Target, a DUF2993 domain-containing protein from Sphingomonas (possibly a single domain of it): MEGCVLRIVEASWVPWASVTFSGARHRLTLELDESIVAKAWLVALPELELPISGHLVADLQVTMVETADGVVCAGIEALTVEEC

Starting binder, a nanobody: QVQLVESGGGLVQAGDSLRLSCAASGLTDSINAMGWFRQAPGREREFVASISWSGGTTYGTDSVKGRFAISRDNAKNTMYLQMNSLKPEDTAVYYCAALVRITSLTYYTYWGQGTQVTVSS

Predicted structure:
């Protein structure tokens, strides 16, 4: 049975800081082979632990989902905080 | 390499309950999520429920959420699906799936062989 391949195809980050916390804001682009399975995993995506650097993930949002030419592309924004 | 084995299916009557199990073995440290899917004859496979490494849960529809509960026993590397108030339309082969990180940038889906659930009216 053929599985769905999910790839991180683009990732960027910028630092952020407030008077109380510091960390990074990450933007990720994911590519999935189109299938009913791929859509099911996108629904679960906010609960996945993505391989983001050694900070704690404070928030994760799916910002866009597009399907084109047999490929599902998803944008994700993640806010991380530095561990004390 | 991850292997998944489903169990707990069978023939029941409408209104009954069943609990499905999915035992994971092999390199299970790389599993990021597990889920249940189902496929009735002549229909496309559909998402039923999933559970993340952290224990968060997601369901495919509100009807399933109100009747089915997904859970996980990390010590046994086993995921469960408690199915209550079963209806004939729940009749399907139920598949366990695991989303497994294979590189820092790539994930793959592993599938079990499926277990049949048949609900008669």

Residues are numbered sequentially along each chain, without an antibody numbering scheme. The nanobody's CDR3 pairs backbone to backbone with a target strand at C4, L6 and I8, while its other loops and framework cover a target helix bearing V37, A40, W41 and V43. All structures and binding changes here are predictions, not measurements. Each step makes swaps in the incumbent, the best binder so far.

Problem: Suppose we introduce L99V, L105R and Y107F. What happens to binding?

Solution: Predicted binding decreases, and the incumbent stays. In its CDR3, L99 rests on target W41, while L105 and Y107 pair with target I8 and L6. The variant has no reliable pose, so the responsible swap is unclear.

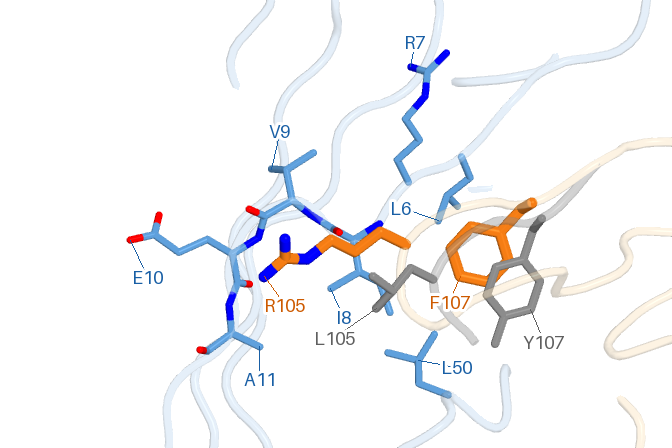
Y107F and L105R on the earlier pose near target L6 and I8, with old side chains gray, new ones orange and target residues blue. Each close-up shows one of several predicted models, with close polar atoms joined by dashes; the text counts only contacts that most of the models share.

Problem: Do A33L and S52G make the binder less effective?

Solution: No, it is predicted to be more effective, and becomes the incumbent. In CDR1, A33 touched only target W41; leucine also reaches A44 and E47, plausibly filling space along the helix. Position 52 in CDR2 grazes target E47 either way.

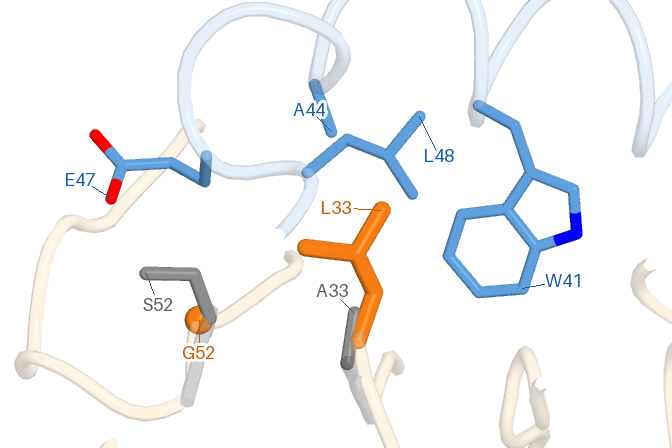
A33L and S52G beside target W41, A44 and E47.

Problem: Where does a variant with L99A, L105A and Y107D stand?

Solution: Far behind the incumbent in the prediction, with no credible pose. The alanines remove carbon that covered target W41 and I8. Aspartate puts a charge where tyrosine lay against target L6 and L48, probably a poor fit for such oily neighbors.

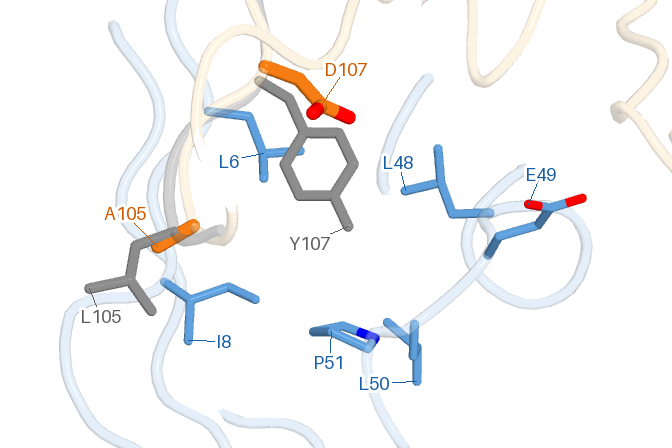
Y107D and L105A near target L6, I8 and L48.

Problem: Were the binder to carry S50T, Y59F and L105W, how would it fare?

Solution: Likely better, so all three carry forward. In CDR2, S50 only brushed the target helix, whereas threonine, with its extra methyl, nestles against A40, W41 and A44. W105 keeps leucine's backbone bond and packing with target I8, and position 59 makes no steady contact before or after. The new helix packing may explain the gain, though no swap is isolated.

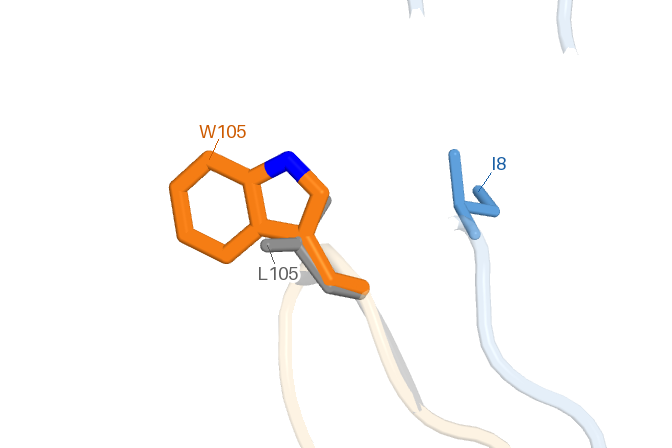
L105W beside target I8.

Problem: What is the verdict on S54G, L99D and Y107V?

Solution: Strongly unfavorable: much weaker predicted binding and no dependable pose. Binder S54 had hydrogen-bonded to target E47. Aspartate at 99 would bury a charge against target L6 and W41, and valine at 107 lacks tyrosine's reach.

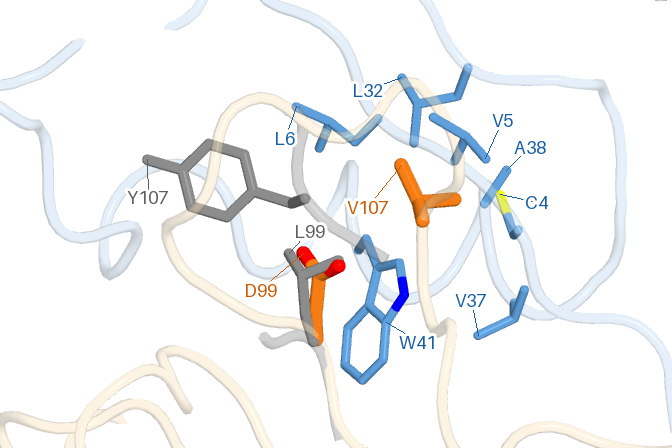
Y107V and L99D on the earlier pose, near target L6 and W41.

Problem: Are W105N and T109L affinity-enhancing, affinity-reducing or neutral?

Solution: Sharply affinity-reducing, as modelled, and the pose is uncertain. Binder T109 hydrogen-bonds to target W41 and the C4 backbone, and leucine has no hydroxyl to offer. Asparagine at 105 also gives target I8 far less nonpolar surface.

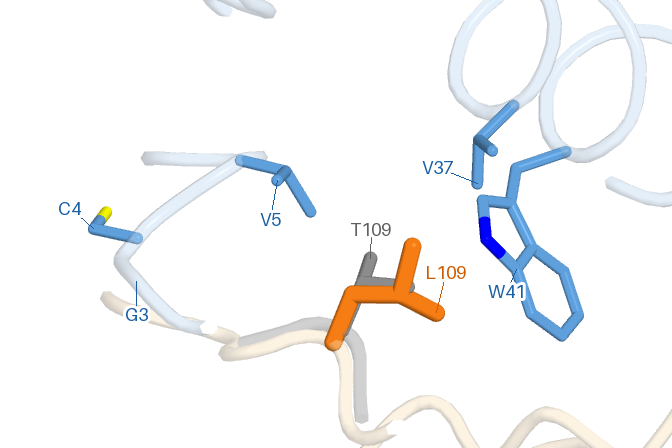
T109L near target C4 and W41.

Problem: What happens to binding with S54R and S104R?

Solution: Computed binding increases, making this the incumbent. Binder position 54 trades its hydrogen bond to target E47 for one to the P46 backbone, and binder G56 now bonds to E47. In CDR3, R104 lies against target P51, which serine hardly reached. Length may matter more than charge, since neither arginine forms a salt bridge here.

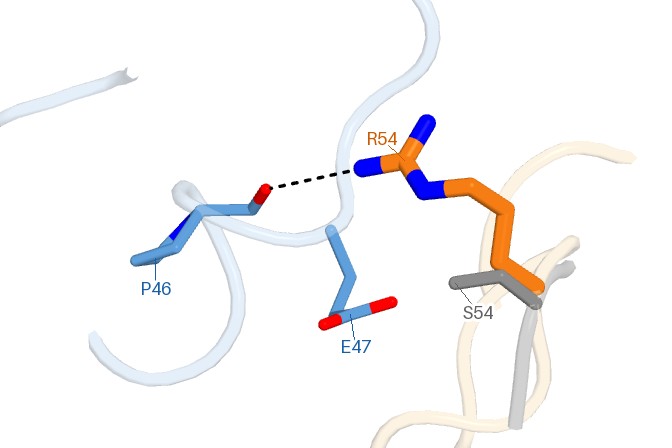
S54R beside target P46 and E47.

Problem: Do N32D, T106I and Y107L make the binder less effective?

Solution: Yes, far less by prediction. L107 still pairs with target L6 but loses tyrosine's contacts with I8, L48 and the E49 backbone. In CDR1, D32 also loses target E49, perhaps because aspartate cannot donate asparagine's hydrogen bond. Binder position 106 remains peripheral.

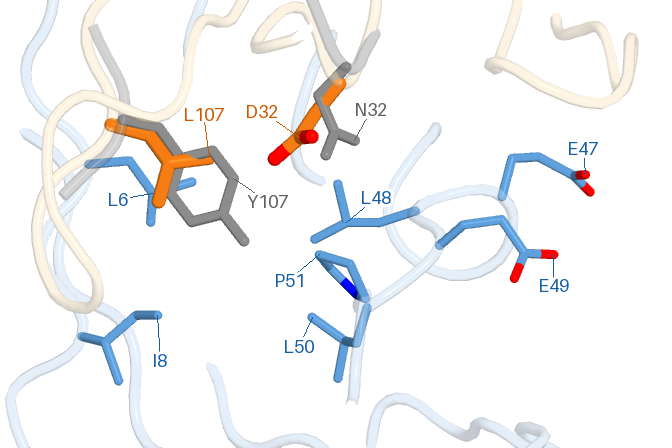
Y107L and N32D near target L6, L48 and E49.

Problem: Where do L99F and R104S leave the binder?

Solution: Its predicted binding falls far behind, without a trustworthy pose. Binder R104 had covered target P51, but earlier incumbents docked with serine there. Suspicion therefore falls more on phenylalanine, which may crowd target L6 and W41.

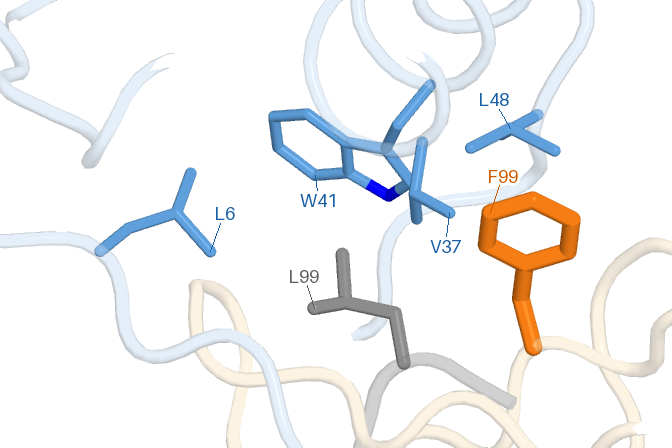
L99F near target L6 and W41.

Problem: How would the binder fare with G52H, A98F and W105M?

Solution: Likely much worse. H52 gains a hydrogen bond to the target E47 backbone, but binder L33 loses E47 and binder N32 loses E49, suggesting that histidine displaces CDR1. M105 holds target I8 but misses A11, which the incumbent's tryptophan reaches. Binder position 98 still only skims target W41.

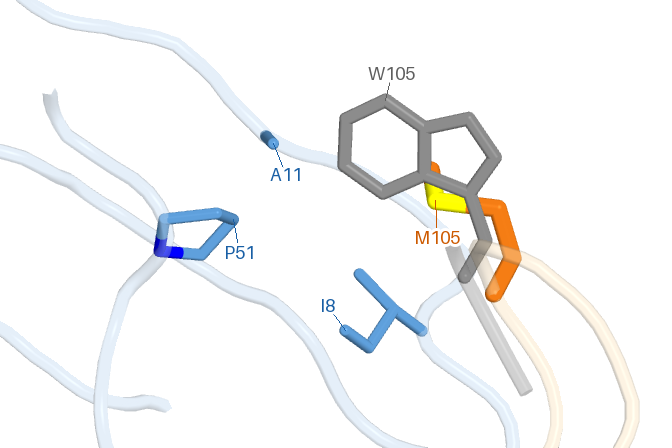
W105M near target I8 and A11.

Problem: What is the verdict on T50I, G52I and R104M?

Solution: Very unfavorable for predicted binding, and no convincing pose emerges. The isoleucines add bulk where threonine already met the target helix and glycine sat near target E47, so crowding is plausible. The effect of methionine near target P51 cannot be separated.

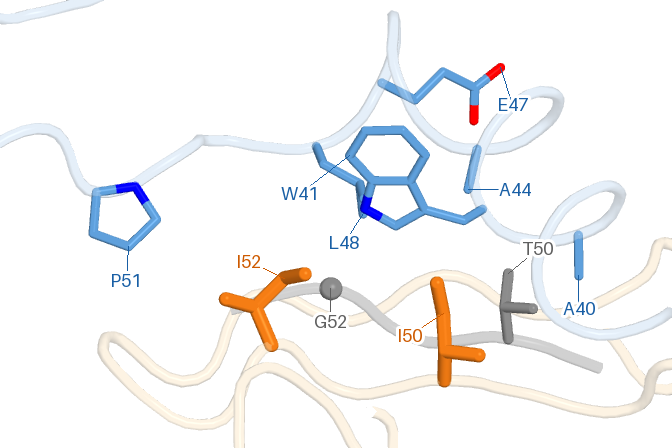
T50I and G52I near target W41, A44 and E47.

Problem: How would you categorize R104S with T109L?

Solution: As strongly affinity-reducing in the model, again with an unresolved pose. Both variants carrying T109L behave this way, which suggests, without proving, that threonine's small, polar side chain matters between target C4 and W41.

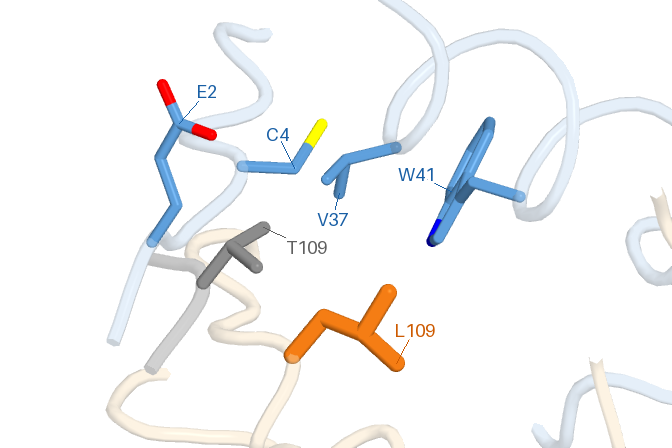
T109L near target C4, V37 and W41.

Problem: Suppose we introduce L33M and G52S. What happens to binding?

Solution: It is predicted to decrease. M33 keeps target W41, A44 and L48 but loses E47, which S52 now touches. Binder R101 gains a salt bridge to target E49, yet binder T50, G56 and T58 each lose a helix contact, apparently the greater cost.

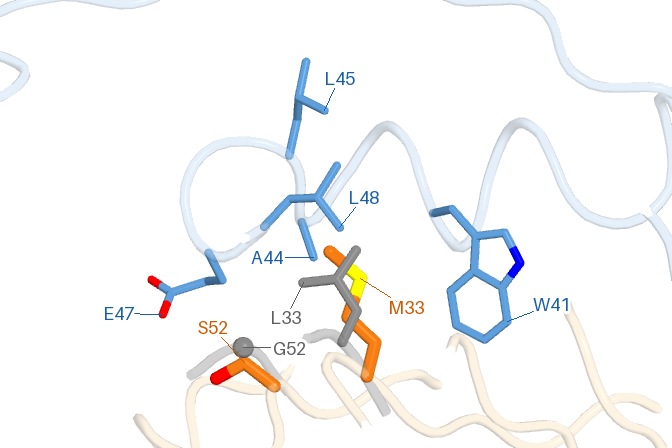
L33M and G52S near target W41, A44 and E47.

Problem: Do G52I, L99M and Y107W make the binder less effective?

Solution: Yes, predicted binding is much weaker. The pose shifts, and W107 pairs with target C4 instead of L6, changing the strand register. M99 loses target L6 and binder N32 loses L48 and E49. I52's new contacts with target A44, E47 and L48 evidently do not compensate.

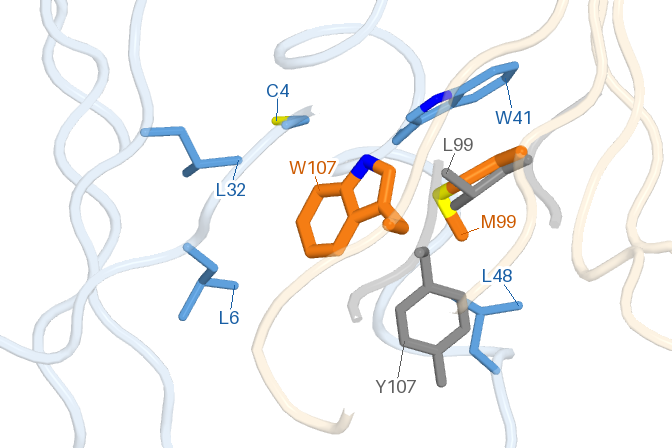
Y107W and L99M near target C4, L6 and W41, with the old binder laid onto the new pose.

Problem: Where does a variant with T50F and T58V stand?

Solution: Far behind, according to the model, and in a shifted pose. F50 retains target A40 but loses W41 and A44, while position 58 moves from target V43 to A44, E47 and L48. The ring may be too large to sit against this helix.

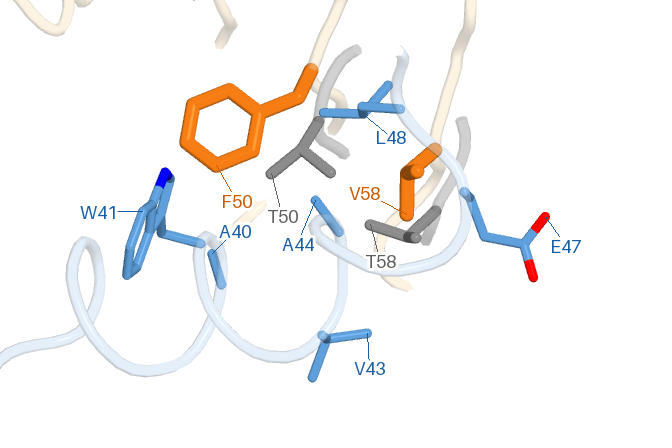
T50F and T58V near target A40, W41 and V43.

Problem: How would the binder fare with R104P and Y108I?

Solution: Likely worse, so the incumbent stays. P104 scarcely reaches target P51, and I108 only grazes the strand where tyrosine covered target G3 and V5. Some helix contacts vanish too, suggesting a looser fit overall.

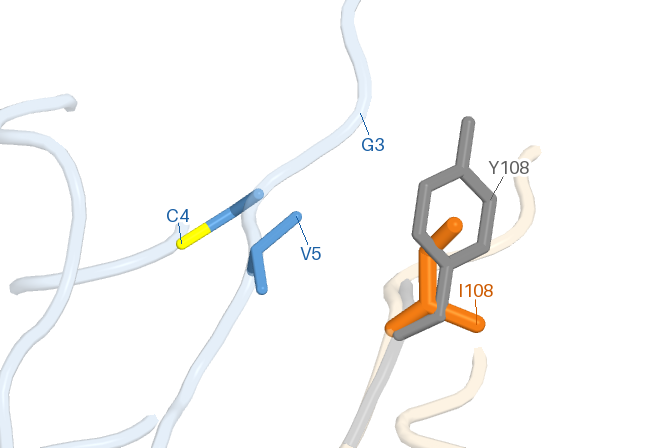
Y108I near target G3, C4 and V5.

The best design carries A33L, S50T, S52G, S54R, Y59F, S104R and L105W. It is predicted to bind far better than the start, with moderate confidence in the modelled interface.

Final binder: QVQLVESGGGLVQAGDSLRLSCAASGLTDSINLMGWFRQAPGREREFVATIGWRGGTTFGTDSVKGRFAISRDNAKNTMYLQMNSLKPEDTAVYYCAALVRITRWTYYTYWGQGTQVTVSS

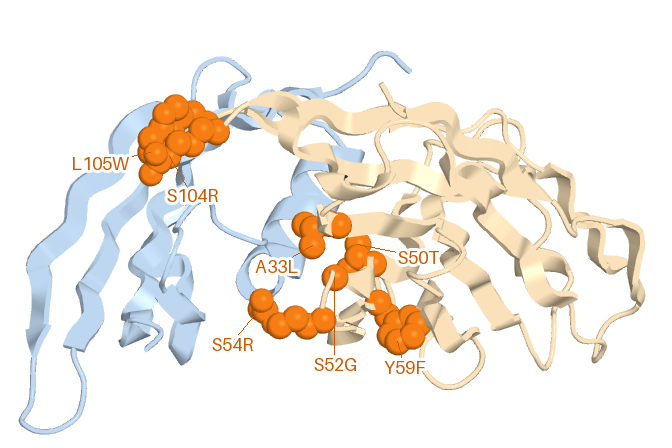
The final complex, with the target pale blue, the binder pale orange and changed side chains as orange spheres.

The predictions favor a binder that holds the target's strand and helix together, though grouped swaps leave each position's share uncertain. Along the strand, they favor backbone pairing through binder positions 105, 107 and 109: a large hydrophobe at 105 over target I8, tyrosine at 107 reaching from target L6 to E49, and threonine at 109 bonding to target C4 and W41. Binder Y108 covers target G3 and V5.

Around target W41, they favor leucines at binder 33 and 99 and a compact threonine at 50, with glycine nearby at 52. At the rim, binder N32 bonds to the target E49 backbone, while long arginines at 54 and 104 reach target P46 and P51. They disfavor variants that add bulk at binder 50, 52 or 99, place acids at 32, 99 or 107, or give up Y107 or T109.